A tyrosine near the end of the chain, just past a short strand that offers its backbone for pairing, marks this site on the cell shape determination protein CcmA from Micrococcales.

Target sequence: MDTAAPSTISDQTILTGETSGTVTVLDGGTLVIDGSHDGTVVLEGGGALFVRGVLNGALEVGSLSTATISGDVSGKIDIRIAGTIVVEGEGRVAGPVANYGSFTNRGLRSGPVVGREPDDQDGAVNAEPVHPGIYNYTLPPRG

Starting minibinder, 63 residues: MRVRLAVWRADDLDRPIFVKEFEVESEEEALEEVIKFKEEYIKKYGSGENPEDQFYFLYRVRR

Structure prediction before any mutation:
């Protein structure tokens, strides 16, 4: 049974364990996901997100907002103009991406992209579709 | 195992245009079913030049 996350974050909040629900991170807010969250995260102008555990759901990175992924994100990723996502070396993102901001990949990404092409750094992976036009966006277990 | 299959328009990744869930016995079966679905979907709904390039088929497997 998942615990409902706060719907709005305007300060620093760390989610541990299993949580659910739509979370909006306002300017000045910081959300850290250390556990497993099922639901959408929306970063509004200036909000910050650190995914160290698992996010199963959509992620919207608003203008002037930053998401840093060192764990797993599975779902649609929308990056607005002036929004920023960085996938660190251990980070993995899987799902379709609409990128109209900045997407730096030092880890693994899988899924179709519209908009600006992500910047895949040395050693980063852009996983191939499993069949023409078909993506398996299941992230394999870590271990 | 449970499969969630979503169809997305290649020119608009705002939201999926079709979603279905179904059960399979293996990951190999999941891919086989998605391939069959893709072929039928494109045949029915694809149009004009490059009908195969009009859709993406994304799926996720849960145990």
């Amino acid at each position: 049974m998942d615990t409902a996350a706060p719907s709005t974050i305007s300060d620093q909040t760390i989610l541990t364990g299993e949580t659910s629900g739509t979370v909006t991170v306002l300017d000045g807010g910081t959300l850290v996901i250390d556990g497993s969250h099922d639901g959408t995260v929306v970063l509004e102008g200036g909000g910050a997100l650190f995914v160290r555990g698992v996010l199963n759901g959509a992620l919207e990175v608003g203008s002037l907002s930053t998401a840093t992924i060192s764990g797993d994100v599975s779902g649609k990723i929308d990056i607005r103009i002036a929004g920023t996502i960085v996938v660190e070396g251990e980070g993995r993102v899987a799902g379709p991406v609409a990128n109209y901001g900045s997407f730096t990949n030092r880890g693994l990404r899988s899924g179709p992209v519209v908009g600006r092409e992500p910047d895949d750094q040395d050693g980063a992976v852009n996983a191939e579709p499993v069949h023409p036009g078909i993506y398996n966006y299941t992230l394999p277990p870590r271990g | 195992m449970r499969v969630r299959l979503a169809v997305w328009r290649a020119d608009d990744l705002d939201r999926p245009i079709f979603v279905k869930e179904f059960e399979v016995e293996s990951e190999e079966e999941a891919l086989e079913e998605v391939i069959k679905f893709k072929e039928e979907y494109i045949k029915k709904y694809g149009s004009g030049e490059n009908p195969e390039d009009q859709f993406y088929f994304l799926y996720r497997v849960r145990r």

All structures and outcomes here are computed, and none has been confirmed by experiment.

That tyrosine is the target's Y137. The binder's third strand runs beside target G133 to T138, its helix covers target I134, and its first strand and a loop reach toward target K76, P96 and V114. Each trial makes swaps in the current lead, the best binder so far.

Trial 1. What follows from K38->G and Y59->D? K38, on the helix, hydrogen-bonds to the target's P132 backbone and touches I134. Y59, on the third strand, lies against target I134, Y135 and N136 and pairs backbones with Y135 and Y137.

Prediction: The pair is computed to be strongly unfavorable, leaving no reliable binding pose. Both swaps probably strip cover from target I134.

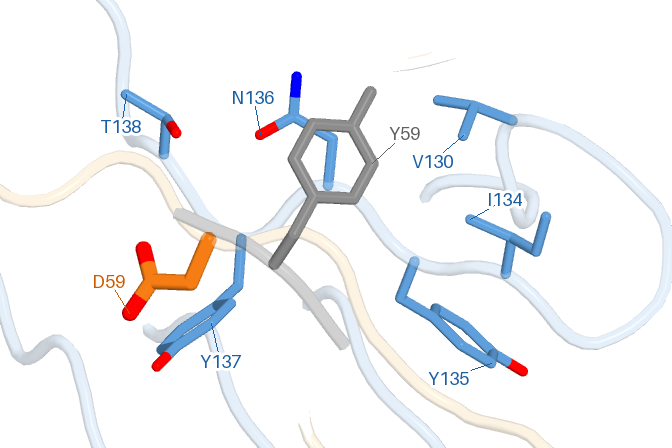
Y59->D overlaid on the earlier pose near target I134 and N136, with the old side chain gray, the new orange and the target blue. Here and below, any dashes link polar atoms that lie close in one sampled model; the text counts only contacts that most of the models share.

Trial 2. What if the same two residues beside target I134 become hydrophobic, through K38->M and Y59->I?

Prediction: Predicted affinity falls sharply, and the binder cannot be placed with confidence. Greasy side chains apparently cannot replace the amine and the ring together.

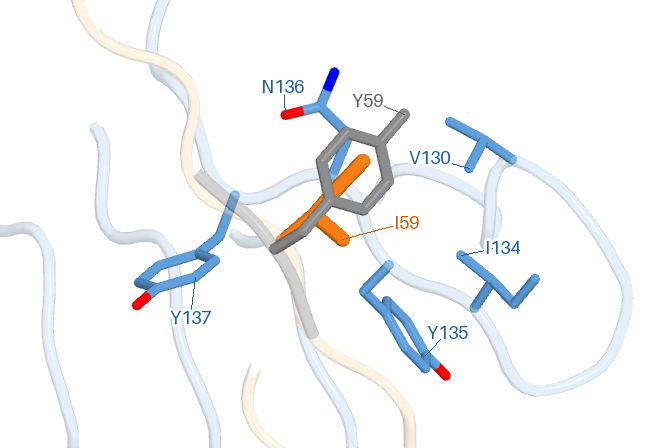
Y59->I overlaid on the earlier pose near target I134 and N136.

Trial 3. How do Y59->W and R63->V fare? The first enlarges the ring lying on target I134 to N136, and the second alters a loop residue with no lasting contact.

Prediction: This is a poorer predicted binder. W59 keeps the backbone pairing but packs only against target N136, suggesting that the larger ring fits less well.

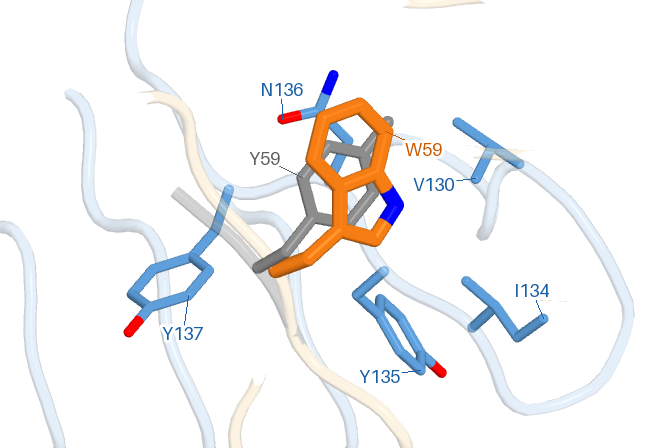
Y59->W beside target I134, Y135 and N136.

Trial 4. What about A6->E and F57->Y? A6, on the first strand, has no regular partner. F57, on the third, pairs backbones with target G133 and Y135 and rests on I134.

Prediction: The swaps are expected to help, and this becomes the current lead. E6 hydrogen-bonds to target Y137, Y57 keeps the old contacts, and binder Y56 gains target G133. The new bond is a plausible cause, though neither swap is tested alone.

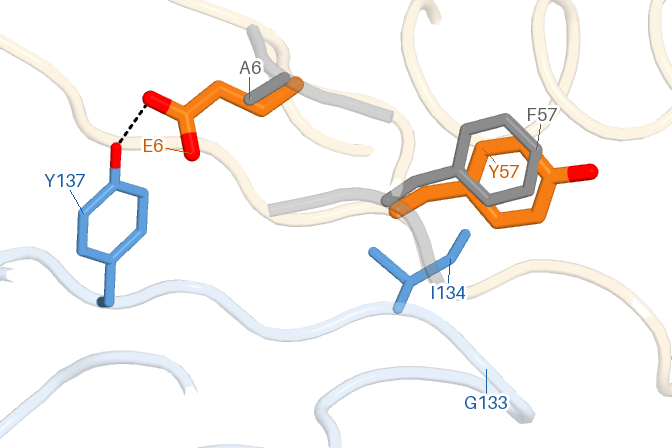
F57->Y and A6->E with target G133, I134 and Y137.

Trial 5. What comes of L13->S, L31->V, K38->W and L58->T? Loop residue L13 touches target P112 to V114 and bonds through its backbone to K76. Helix residue L31 grazes target V130, K38 bonds to target P132, and third-strand L58 spans target P96, P112, Y135 and Y137.

Prediction: The set is predicted to be very damaging. V31 meets target V130, but W38 lacks the P132 bond, S13 only brushes target K76, and T58 retains just Y137. Binder E6 also loses its bond. The cost is probably shared.

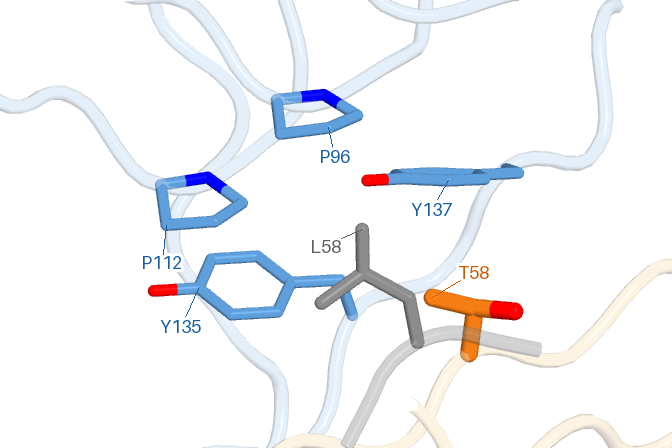
L58->T among target P96, P112, Y135 and Y137.

Trial 6. Where do I35->S and Y59->L lead? Helix residue I35 leans on target H131, while Y59 covers target I134 to N136.

Prediction: Predicted affinity drops steeply. S35 hardly reaches the target, and L59 keeps its backbone bonds but packs only against target N136. Strand pairing seems insufficient without the surrounding side-chain packing.

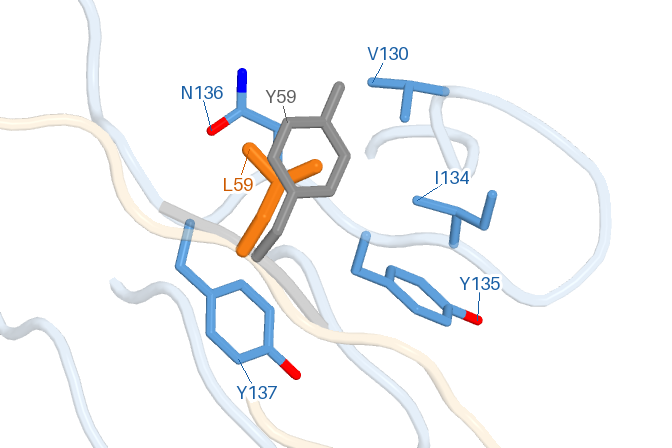
Y59->L beside target I134, Y135 and N136.

Trial 7. What is the effect of R4->I, L13->Y, K38->Y and R60->H? First-strand R4 skims target Y137, L13 covers target P112 to V114, and K38 bonds to target P132. Third-strand R60 touches target Y137 and hydrogen-bonds to target N56.

Prediction: Together they are expected to hurt badly. No dependable pose emerges, so contacts cannot explain the loss.

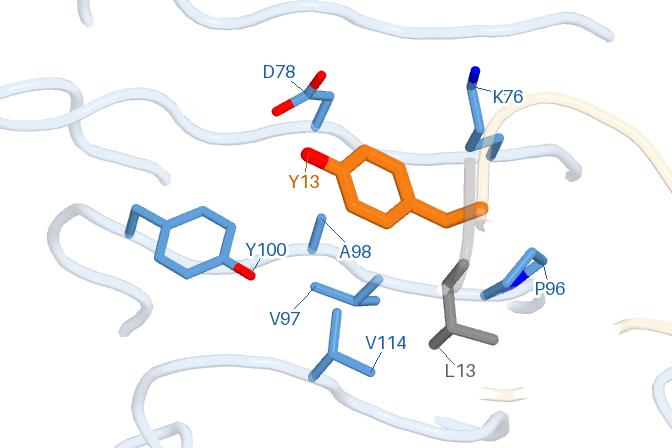
L13->Y near target K76, P96 and V114.

Trial 8. How about L31->Y and L58->I? L31 just reaches target V130, H131 and I134, while L58 bridges target P96, P112, Y135 and Y137.

Prediction: The change is computed to be unfavorable. Y31 settles on target V130, but I58 loses target P112 and Y135, and binder E6 loses its bond. Branching near the backbone may suit position 58 poorly.

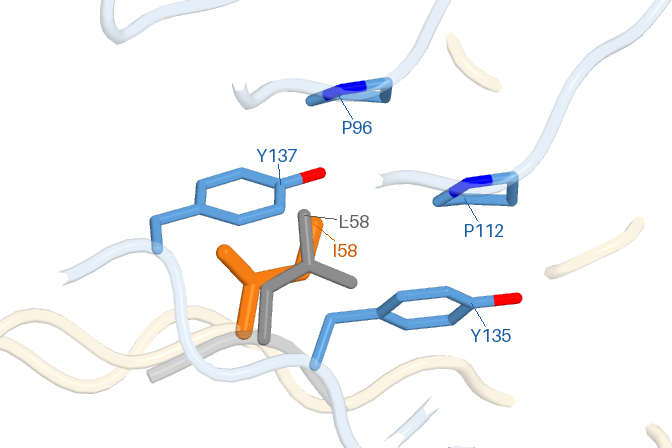
L58->I among target P96, P112, Y135 and Y137.

Trial 9. What do L13->W and Y57->M do? L13 lies over target P112 to V114, and Y57 rests on target I134.

Prediction: Predicted affinity falls. W13 trades target V113 for P96, M57 keeps the existing contacts, and binder D14 loses its salt bridge to target K76. The bulkier loop or the missing ring at 57 could be responsible.

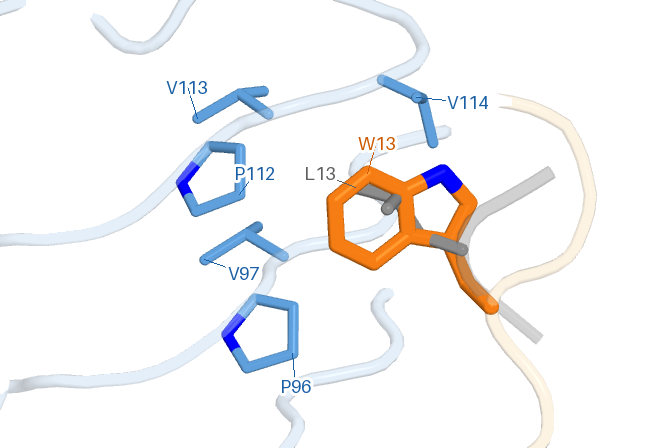
L13->W against target P96, P112 and V114.

Trial 10. What happens with L31->H and K38->L on the helix? L31 sits at the edge of target V130, and K38 contacts target P132 and I134.

Prediction: This is a much poorer predicted binder, with no trustworthy pose. Leucine's side chain cannot donate lysine's hydrogen bond, which may contribute.

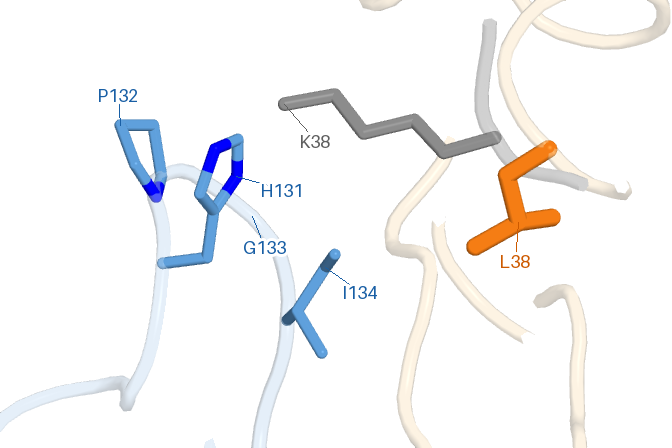
K38->L overlaid on the earlier pose near target P132 and I134.

Trial 11. What if the third strand takes L58->A and R60->T? L58 touches target P96, P112, Y135 and Y137, and R60 contacts target N56 and Y137.

Prediction: The pair is predicted to be advantageous and joins the current lead. A58 touches only target Y137, and T60 brushes Y137 and T138. Binder Y59 gains a hydrogen bond to target N136, while binder E6, W8 and L13 each lose a contact. These contacts do not readily explain the gain.

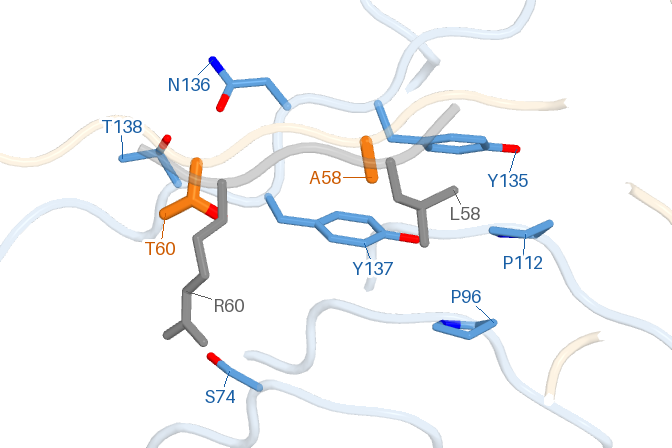
L58->A and R60->T near target P96, Y137 and T138.

Trial 12. How do Y57->I and V61->R fare? Y57 sits on target I134, and V61, farther along the strand, bonds through its backbone to target T138.

Prediction: They are expected to hurt. The backbone bonds persist, R61 adds packing against target T138, and binder I35 gains target I134, so the contacts leave the decline unexplained.

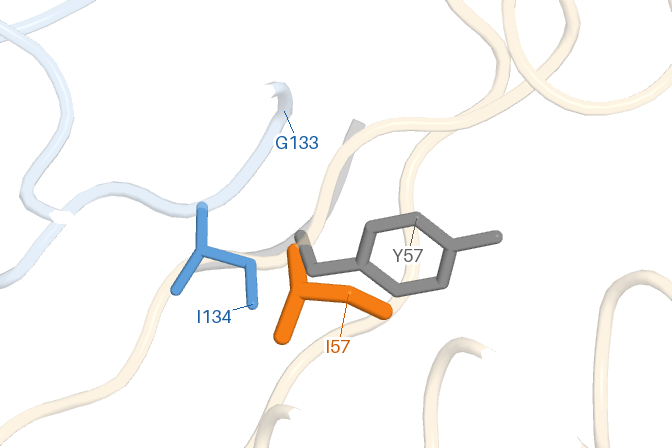
Y57->I beside target G133 and I134.

Trial 13. What results from L31->I, K38->S, Y56->F and Y59->W? L31 grazes target V130, and K38 bonds to target P132. Third-strand Y56 touches target P112, G133 and Y135, while Y59 covers target V130 and I134 to N136.

Prediction: The combination is computed to be highly unfavorable and yields no credible pose. Earlier trials cast suspicion on the swaps at 38 and 59, without separating them.

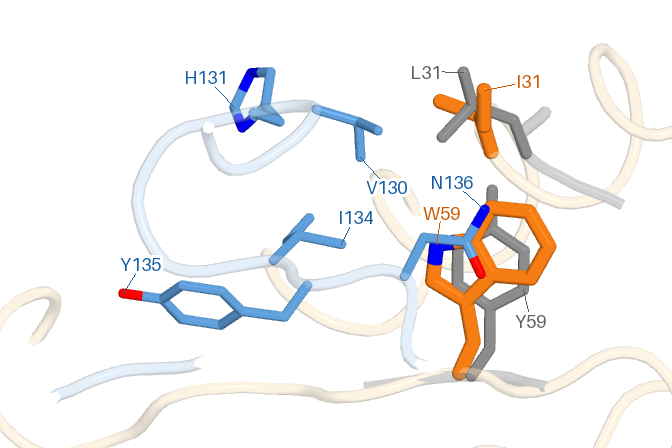
Y59->W and L31->I near target V130, I134 and N136.

Trial 14. What about D14->Y, K38->I, Y56->R and V61->I? Loop residue D14 forms a salt bridge with target K76, and the others contact target P132, P112 and T138, respectively.

Prediction: Predicted affinity falls a long way, and the pose is uncertain. Removing both the salt bridge and lysine's hydrogen bond may be part of the reason.

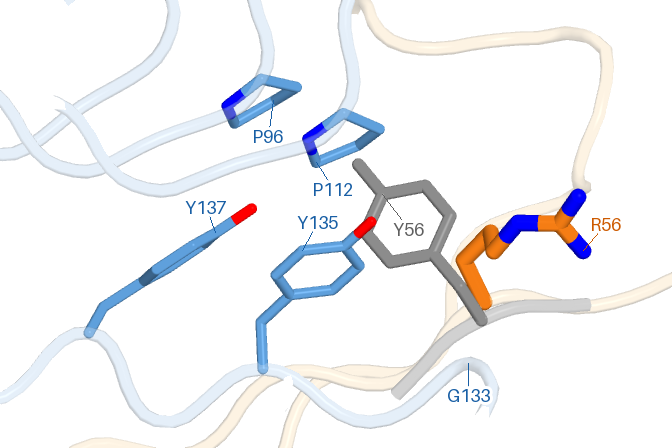
Y56->R near target P112, G133 and Y135.

Trial 15. Where do I17->P, Y56->F, Y57->F and A58->L lead? Loop residue I17 has no lasting contact. Y56 touches target P112, G133 and Y135, Y57 rests on target I134, and A58 meets target Y137.

Prediction: Predicted affinity rises, making this the current lead. F56 lies on target P112 and V114, and L58 spreads over target G95, P96, P112, Y135 and Y137. F57 keeps its contacts, P17 makes no steady one, and binder E6, W8 and L13 regain theirs. Fuller nonpolar packing is a likely reason, though no single swap can take the credit.

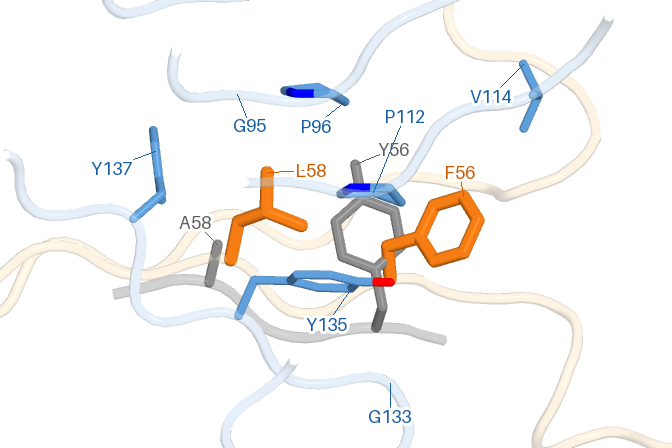
Y56->F and A58->L among target P96, P112, V114 and Y137.

Trial 16. What follows from F56->L and F57->Y? F56 covers target P112 and V114, and F57 covers target I134.

Prediction: The pair is predicted to be damaging. L56 loses target V114 while Y57 keeps the same partners, so leucine's shorter reach may be the cause.

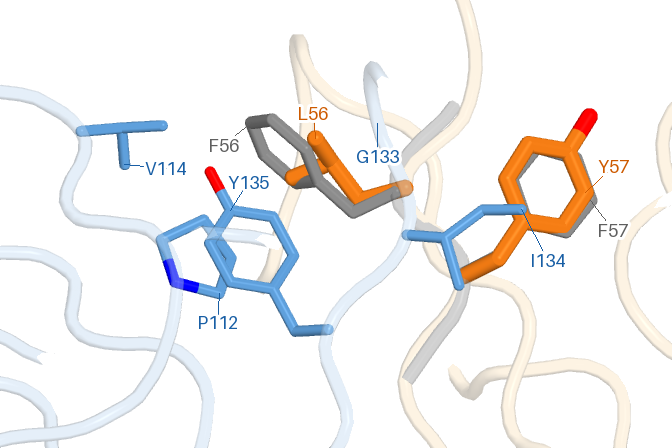
F57->Y and F56->L near target P112, V114 and I134.

The best design comes from trial 15. It carries A6->E, I17->P, Y56->F and R60->T and is a far better predicted binder than the start, with a confidently modelled interface.

Final sequence: MRVRLEVWRADDLDRPPFVKEFEVESEEEALEEVIKFKEEYIKKYGSGENPEDQFFFLYTVRR

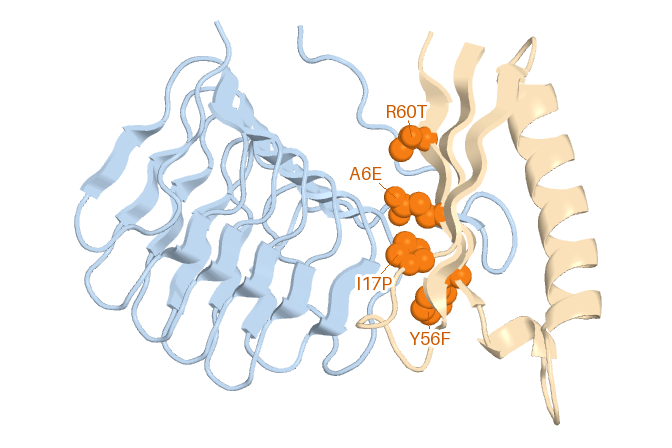
The final complex, with the target pale blue, the binder pale orange and side chains changed from the start as orange spheres.

The predictions favor a binder strand that bonds along target G133 to T138 through the backbones of positions 57, 59 and 61. Its preferred side chains are phenylalanine at 56 for target P112 and V114, an aromatic ring at 57 for target I134, tyrosine at 59 and threonine at 60. Leucine at 58 gives the broadest packing, although alanine also appears in an improved design.

Around that strand, they favor binder K38 bonding to the target's P132 backbone, nonpolar V34 and I35 over target I134, and E6 reaching target Y137. Binder W8, L13 and D14 cover the patch around target K76 and P96.

The predictions argue against replacing binder K38, Y59 or L13, removing the ring at 56 or 57, or putting threonine or isoleucine at 58. Every design with such a swap is a poorer predicted binder, but swaps always come in groups, so each preference remains an inference.